The target is an OmpA-like domain-containing protein from Commensalibacter.

Target sequence: MRRFLPIIFGSLLLAACSQTTSLTPNNNRTYVIFFPFASSELDDAAMTTINQAVKYAKSFPEKQVYVEGYAAVYGDMSLDEMMASQRTQAVAQQIVTDGVDKVRVHDSAQPPANQADQVAARRVEIEVK

Starting nanobody binder, numbered sequentially along the chain: QVQLQESGGGSVQPGGSLTLSCAASGYTSGIQLMGWFRQAPGKENEGVAAINGSGSTTTYADSVKGRFTISRDNAKDTVYLRMNSLKPEDTAIYYCASLVPYDEHERPDIYWGQGTQVTVSS

The two are predicted to dock like this:
């Protein structure tokens, strides 16, 4: 005579939720920093945007960080390229300083855009993908 | 208004070194982006190096990376270009430039120095 040992109750009820807890690793983010005319300095708004990009990049350590600068046409192609490089490098350096591994950060400065993009060309784009 | 005076140019053999200086005066506001440009005979003007107002960001043309160093001394309003391992293709007139934004204008003034000759020949 011996009564009862109970069936081990396996709590498998939340296995269906594991799909929704995956941090959608294909969810790319783009951040845009606009610069004042003739400036490559990072203001408070730029620093806030960089902070958001860094937080997202740290949450997804498999993603790469692409920093792309653009030139405006000033009538001197060398000056436009110099400004774009300065802006791009300022942002990329700050991302690394804020704790994203340098090997994950890829920067490029684009050649001067056509005349139609002059205002929009005073920007840096950060893509976490 | 803003005046830029280059110095330190000259003749040197391949592998030699020169340091260019750009003394600035007449600013009405802040310390600005400063750059070095060069123009070789029969070629377009090209950017060589740049340094931002604080000195925290430096950029270089690919052709000079690892050989040239830009720096600034804001107490003296002077920007330097230290040129090492000079090559014949570095022969050019070197110009200092400053970008000075206006408060009320969207287009800054660009100020150029008179240029200083650098000649690298055997």
């Amino acid at each position: 005579m011996r009564r009862f040992l109970p069936i081990i109750f396996g709590s498998l009820l939340l296995a269906a939720c594991s799909q929704t807890t995956s941090l959608t690793p294909n969810n790319n983010r783009t951040y845009v920093i606009f610069f004042p005319f003739a400036s490559s300095e990072l203001d408070d708004a730029a620093m806030t945007t960089i902070n958001q990009a860094v937080k997202y990049a740290k949450s997804f350590p498999e993603k790469q960080v692409y920093v792309e600068g653009y030139a405006a046409v000033y009538g001197d192609m060398s000056l436009d390229e110099m400004m774009a490089s300065q802006r791009t490098q300022a942002v990329a350096q700050q991302i690394v300083t804020d704790g994203v591994d340098k090997v994950r950060v890829h920067d490029s400065a684009q050649p001067p855009a056509n005349q139609a993009d002059q205002v929009a060309a005073r920007r840096v784009e950060i893509e976490v993908k | 208004q803003v005046q830029l005076q280059e110095s330190g140019g000259g003749s040197v053999q391949p592998g030699g070194s020169l340091t260019l200086s750009c003394a600035a005066s007449g600013y009405t506001s802040g310390i600005q982006l400063m750059g070095w440009f060069r123009q070789a005979p029969g070629k377009e003007n090209e950017g060589v190096a740049a340094i931002n107002g604080s000195g925290s960001t430096t950029t270089y043309a690919d052709s000079v990376k690892g050989r040239f160093t830009i720096s600034r001394d804001n107490a003296k309003d002077t920007v330097y270009l230290r040129m090492n391992s000079l090559k014949p293709e570095d022969t050019a007139i070197y110009y200092c430039a400053s970008l000075v934004p206006y408060d009320e204008h969207e287009r800054p003034d660009i100020y150029w120095g008179q240029g200083t000759q650098v000649t690298v020949s055997s």

Structures and outcomes alike are computed, not measured, with each change judged from its modelled interface.

What happens when the binder's CDR3 takes the replacement Leu99Arg?

Prediction: Binding is impaired. Leu99 rests against the target's Ala38 and Met83, whereas the arginine mutant has no reliable docked position. A long, charged side chain is probably a poor partner for this nonpolar patch. The starting design remains the incumbent.

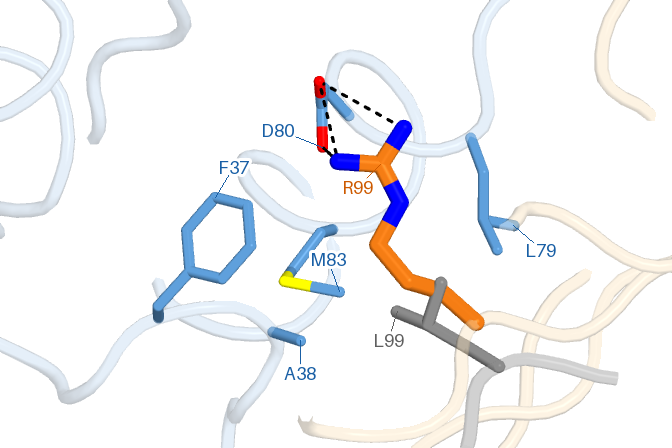
Leu99Arg near target Ala38, Leu79 and Met83, with the old side chain gray, the new one orange and target residues blue. These views use one predicted model apiece and draw its polar contacts as dashes; a bond that most other predictions lack is treated as absent in the text.

How does the binder fare with Ile51Thr+Asn52Gly+Thr57Ile+Thr59Ser in CDR2?

Prediction: Affinity decreases. In the incumbent, Thr57 and Thr59 both hydrogen-bond to the target's Gln86 and lie against its Gln89, while Ile51 and Asn52 only graze the target. The mutant cannot be placed with confidence. Disturbing the threonines may be costly, but the four replacements cannot be separated here.

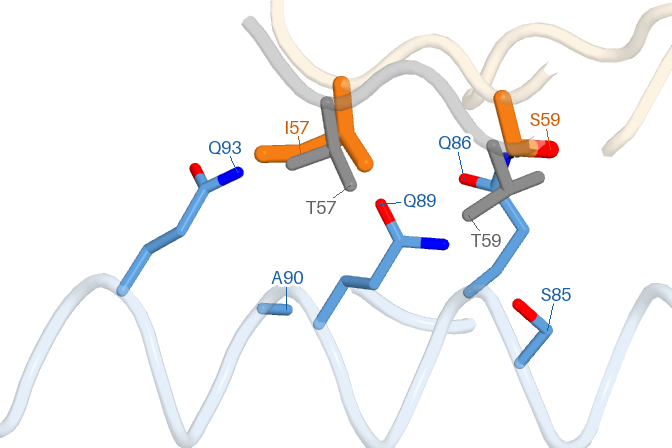
Thr59Ser and Thr57Ile near target Ser85, Gln86 and Gln89.

What does Pro101Asn, in CDR3, do to the interface?

Prediction: Affinity is essentially unchanged. Pro101 has no consistent contact, while asparagine hydrogen-bonds to the backbone of target Phe37 and touches target Ala38. The new bond may only repay the cost of taking an amide out of water. The incumbent stays.

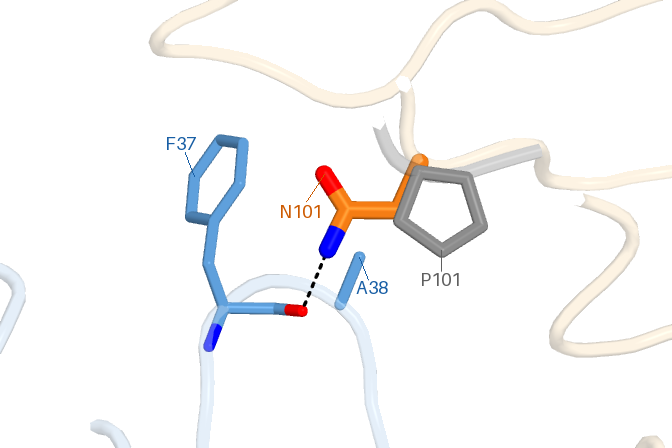
Pro101Asn beside target Phe37 and Ala38.

Further along CDR3, what is the effect of Glu106Leu?

Prediction: This replacement impairs binding. Glu106 only brushes the target's Phe37, yet with leucine the model finds no dependable arrangement of the complex. So faint a contact does not explain the loss, and the mutant is set aside.

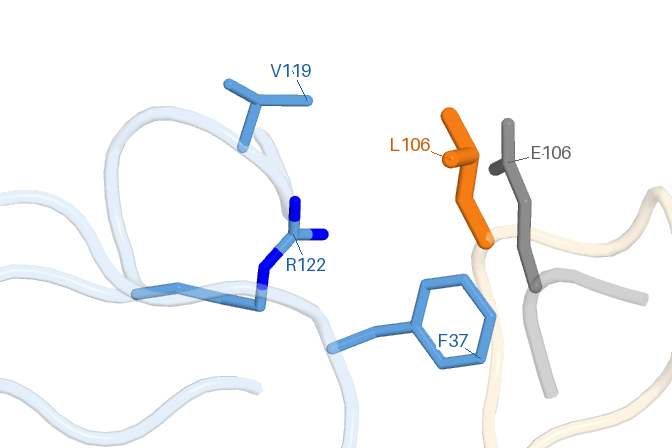
Glu106Leu with target Phe37, Val119 and Arg122.

Suppose CDR2 carries Ile51Ala+Ser56Asn+Thr58Gly+Thr59Tyr. What follows?

Prediction: Affinity decreases sharply, and the docking becomes uncertain. Of the four original residues, only Thr59 is firmly engaged, lying against target Ser85, Gln86 and Gln89 and hydrogen-bonding to Gln86. A bulky ring there is a plausible culprit, although this mutant does not isolate it.

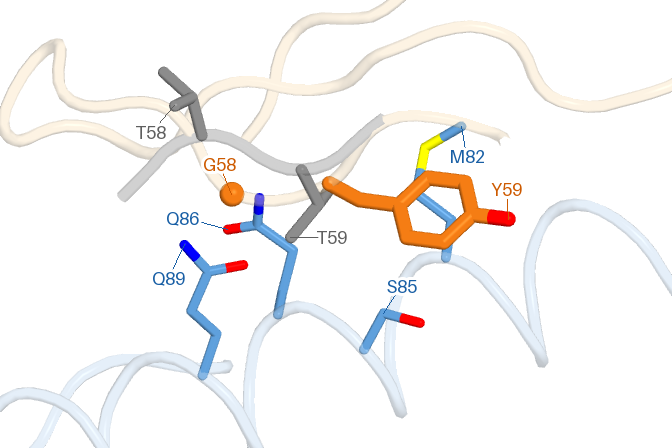
Thr59Tyr and Thr58Gly, laid onto the earlier design's pose, near target Ser85, Gln86 and Gln89.

What about Leu99Gln, which puts a neutral amide in CDR3?

Prediction: Binding is impaired. Leucine's contacts with target Ala38 and Met83 give way to an unresolved binding mode, as they do with arginine. Since glutamine has no charge, the likelier lesson is that this position needs a hydrophobic side chain. Leu99 stays.

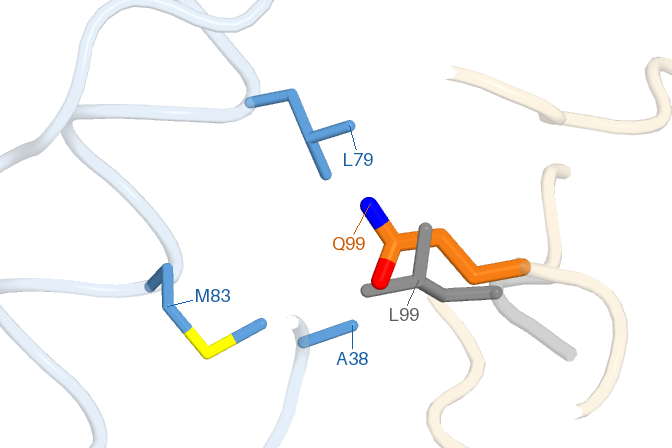
Leu99Gln, laid onto the earlier design's pose, near target Ala38, Leu79 and Met83.

What does Ile51Thr do on its own?

Prediction: Affinity decreases. Ile51 hardly reaches the target's Gln86, but the threonine mutant has no trustworthy pose, so direct contact offers little explanation. This replacement alone could account for the loss in the earlier CDR2 mutant that contains it. The starting design is still the incumbent.

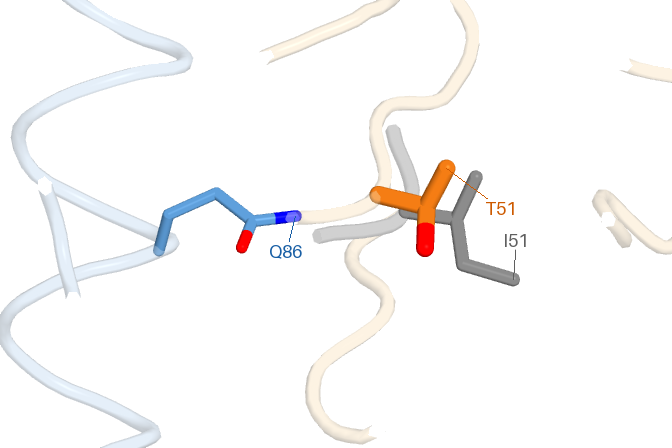
Ile51Thr near target Gln86.

How do CDR2 and CDR3 respond together to Ile51Gln+Gly53Lys+Leu99Ile+Pro101Asn?

Prediction: The combination improves binding. Gln51 remains at the fringe of target Gln86, while Lys53 makes a backbone hydrogen bond to target Glu41, which glycine only skims. Ile99 sits on target Leu79 instead of Ala38 and Met83, and Asn101 meets target Phe37. Elsewhere, binder Gln32, Thr57 and Trp112 gain packing against target Ala38, Gln86 and Leu79, respectively.

Position 99 stays hydrophobic and the fit appears closer, but no single replacement can claim the gain. All four carry forward in the new incumbent.

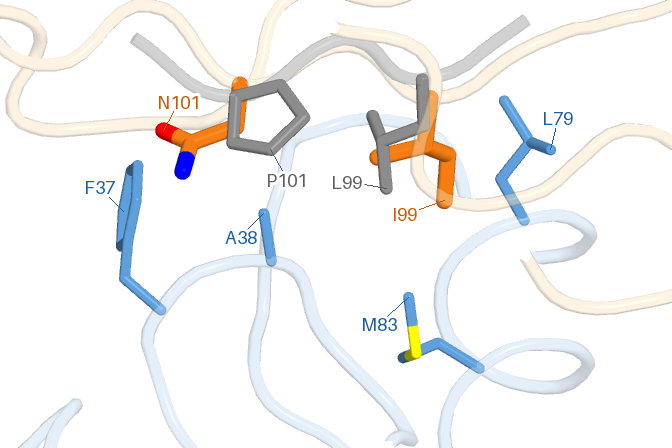
Leu99Ile and Pro101Asn among target Phe37, Ala38, Leu79 and Met83.

With this incumbent, what comes of Lys53Ser?

Prediction: Affinity falls steeply. Lys53 bonds through its backbone to target Glu41, and the serine mutant no longer docks convincingly. Serine has the same backbone atoms, so that bond alone cannot explain the result. Lysine's positive charge may help near the glutamate, though the starting design docks with glycine here. Lys53 is kept.

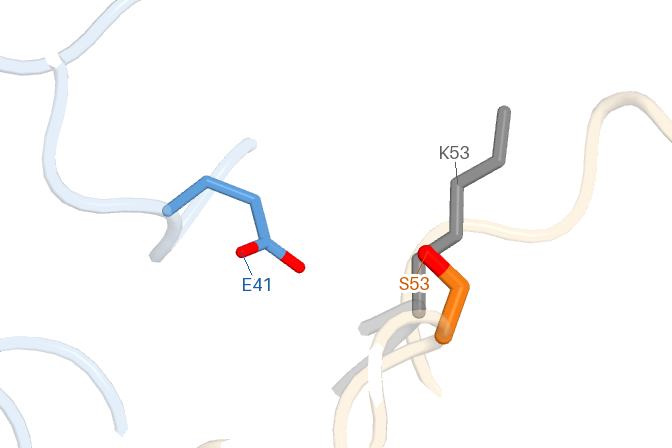
Lys53Ser beside target Glu41.

And what if the only replacement is Thr59Tyr, in CDR2?

Prediction: Binding is severely impaired. Thr59 hydrogen-bonds to target Gln86 and nestles against Gln86 and Gln89, while tyrosine leaves the complex without a credible pose. Both residues have a hydroxyl, but tyrosine holds it at the end of a large ring, probably too far out for this close approach to the helix. Thr59 stays.

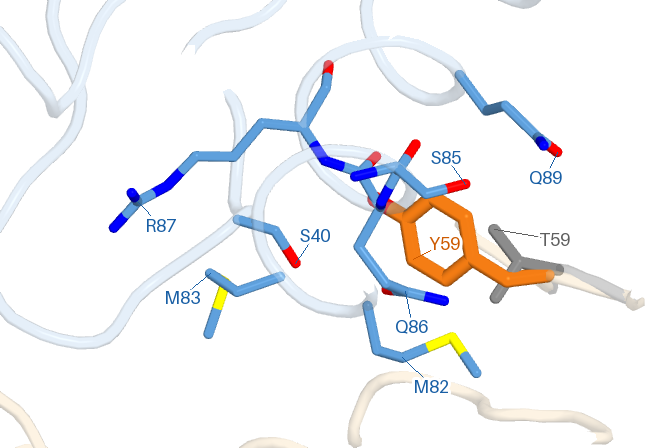
Thr59Tyr, laid onto the earlier design's pose, near target Ser85, Gln86 and Gln89.

What results from Gln32Asn+Gln51Ile+Lys53Gly+Ile99Leu, which alters CDR1 and restores three starting residues?

Prediction: Affinity decreases. Asn32 keeps the contact with target Ala38 and adds a hydrogen bond to its backbone, and Ile51 still only grazes target Gln86. Gly53 loses the bond to target Glu41, and Leu99 shifts from target Leu79 to Ala38. Binder Trp112 also leaves Leu79, although Thr59 picks up target Ser85. The losses at Glu41 and Leu79 may outweigh the gains, and the incumbent holds.

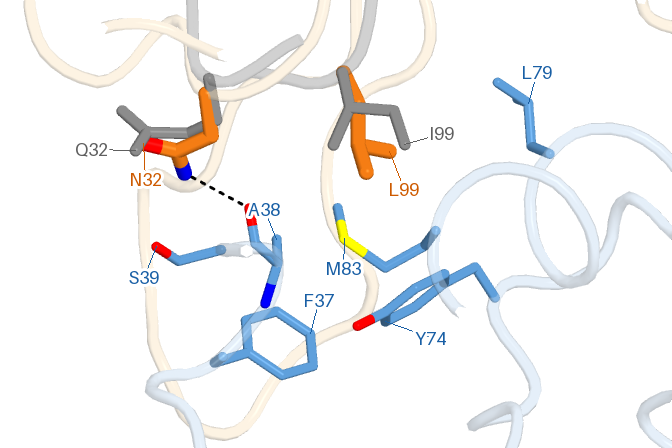
Gln32Asn and Ile99Leu near target Ala38, Leu79 and Met83.

Where does Ser54Asn+Thr57Asn+Ile99Leu+Arg107Gln leave the binder?

Prediction: Binding is greatly impaired, with no well-defined complex. In the incumbent, Ser54 hydrogen-bonds to target Glu41, Thr57 lies along target Gln86, Gln89 and Ala90, and Ile99 covers target Leu79. Arg107 rests on target Tyr74 and bonds to the backbone of Val73 and Tyr74. With so many anchors altered at once, the blame cannot be assigned, and none of the replacements is kept.

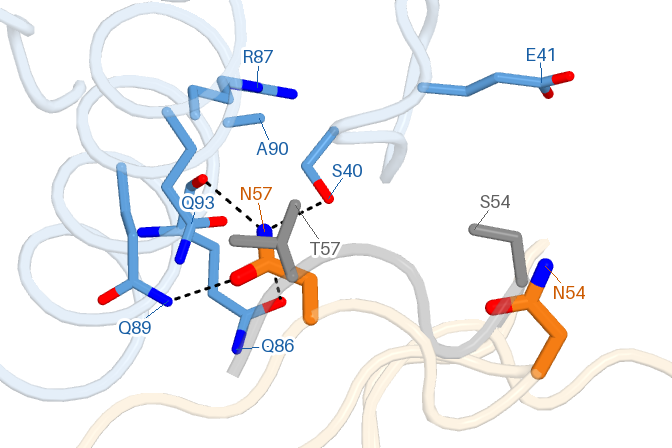
Thr57Asn and Ser54Asn near target Glu41, Gln86, Gln89 and Ala90.

Taken alone, how does Gln32Asn in CDR1 behave?

Prediction: Affinity decreases. Gln32 packs against target Ala38, and the shorter asparagine trades that packing for a hydrogen bond to the alanine's backbone. The extra reach of glutamine seems to be worth more than the bond, so Gln32 stays. The loss in the earlier mutant containing Asn32 therefore need not come from its three reversions.

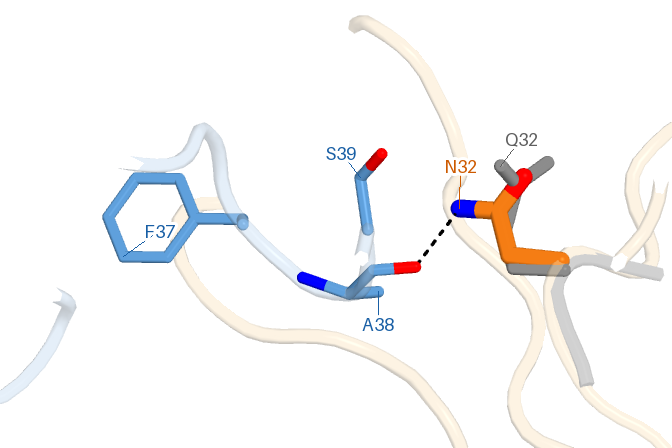
Gln32Asn beside target Phe37, Ala38 and Ser39.

What should we expect from Lys53Ala+Asn101Ser+Arg107Val+Ile110Trp?

Prediction: Affinity drops markedly, and the binder's placement is in doubt. The original residues engage target Glu41, Phe37, Tyr74 and Leu79, respectively. Losing Lys53 is already costly with serine, and valine cannot supply arginine's side-chain hydrogen bonds, so this mutant says little about tryptophan itself. The incumbent is unchanged.

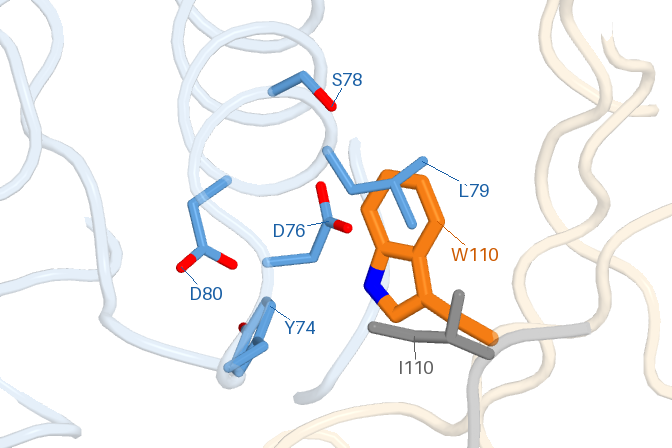
Ile110Trp, laid onto the earlier design's pose, near target Tyr74, Asp76, Leu79 and Asp80.

What does the single CDR3 replacement Ile110Tyr bring?

Prediction: It greatly improves binding. Isoleucine contacts only target Leu79, while tyrosine also reaches Tyr74, Asp76 and Asp80 and hydrogen-bonds to Asp80. A ring tipped with a hydroxyl seems well matched to a site where hydrophobic surface borders acidic groups.

Binder Leu33, Ile99 and Trp112 also gain contact with target Met82, Met83 and Ser78, respectively, though Thr57 loses its packing on target Gln86. This mutant becomes the incumbent.

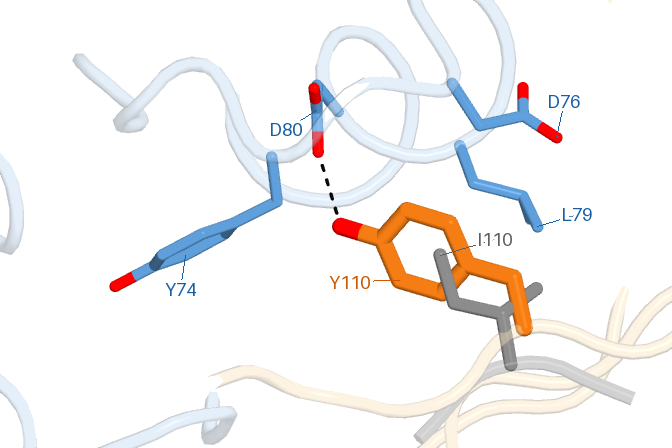
Ile110Tyr among target Tyr74, Asp76, Leu79 and Asp80.

How does the binder respond to His105Asn, also in CDR3?

Prediction: Affinity stays about level. Histidine and asparagine each make only glancing contact with target Phe37, which suggests a peripheral position. Binder Thr57 loses its packing against target Gln89 at no evident cost. His105 is retained.

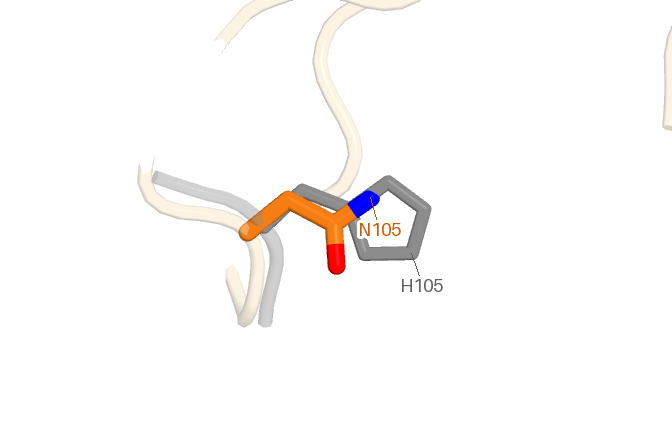
His105Asn, with no target residue close enough to be drawn.

What is the consequence of Ser98Leu, near the base of CDR3?

Prediction: Binding is largely unaffected. Leucine, like serine, scarcely reaches target Leu79, although binder Asn101 gains contact with target Ala38. The added hydrophobic bulk presumably has little target surface to cover. The incumbent keeps Ser98.

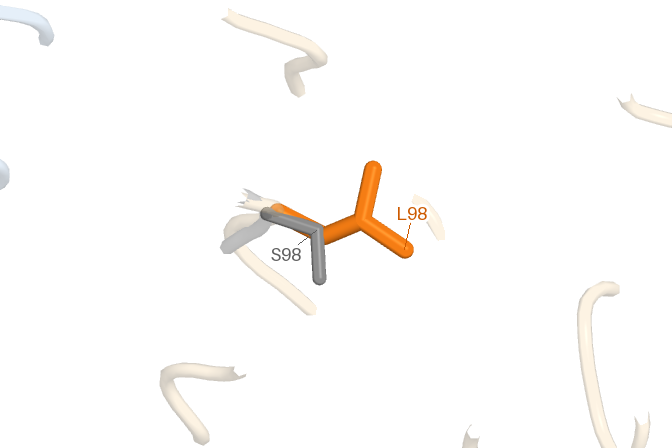
Ser98Leu, with no target residue near enough to be drawn.

What happens with Leu33Ile, which moves a branch point in a CDR1 side chain?

Prediction: Affinity increases. Both isomers lie against target Met82, Met83 and Gln86, so the visible differences are elsewhere. Binder Thr57 regains packing on target Gln86, Ile99 reaches target Met82, and Asn101 reaches target Ala38. Isoleucine's shape may let the neighboring loops settle more closely, and the replacement is kept.

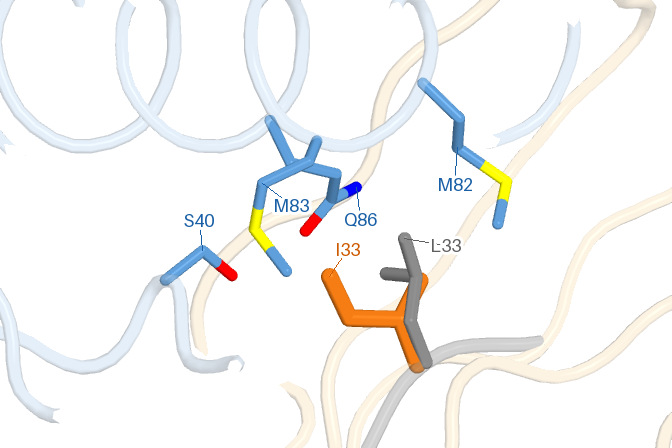
Leu33Ile against target Met82, Met83 and Gln86.

This mutant is the best design overall. It carries Leu33Ile+Ile51Gln+Gly53Lys+Leu99Ile+Pro101Asn+Ile110Tyr, its interface is modelled with confidence, and its predicted affinity is far above that of the starting design.

Final sequence: QVQLQESGGGSVQPGGSLTLSCAASGYTSGIQIMGWFRQAPGKENEGVAAQNKSGSTTTYADSVKGRFTISRDNAKDTVYLRMNSLKPEDTAIYYCASIVNYDEHERPDYYWGQGTQVTVSS

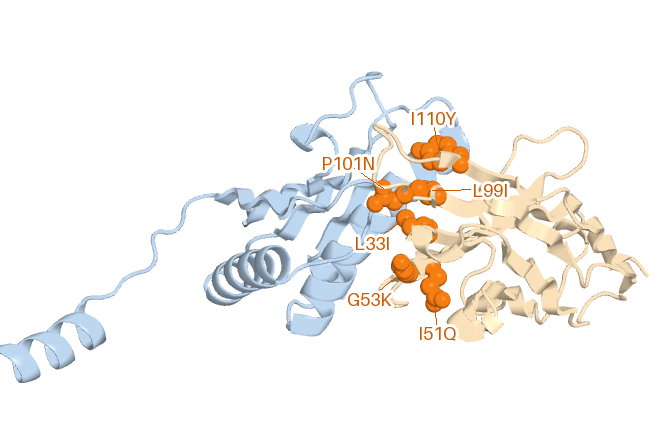
The whole final complex, with the target pale blue, the binder pale orange and side chains that differ from the start as orange spheres.

What, then, does this target want from a binder? The predictions favor hydrophobic cover for its helical Leu79, Met82 and Met83, supplied by the binder's Ile33 and Ile99 with help from framework Phe37 and Trp112. Beside that patch they favor tyrosine at binder position 110, whose ring packs between target Tyr74 and Leu79 and whose hydroxyl can bond to Asp80. Binder Arg107 and Pro108 also engage Tyr74, while Gln32 and Asn101 cover the target's loop at Phe37 and Ala38.

On the polar side, the predictions favor keeping compact threonines at binder positions 57 and 59 against target Gln86 and Gln89, and keeping Asn52, Lys53 and Ser54 as hydrogen-bonding partners for target Glu41. Of these, only positions 53 and 59 are tested singly.

They disfavor arginine or glutamine at binder position 99, tyrosine at 59, serine at 53 and asparagine at 32. Light contact does not make a residue free to change, since threonine at 51 and leucine at 106 both lower predicted affinity. Nor is a new hydrogen bond enough in itself: the single replacements that raise predicted affinity both come with broader packing against the target.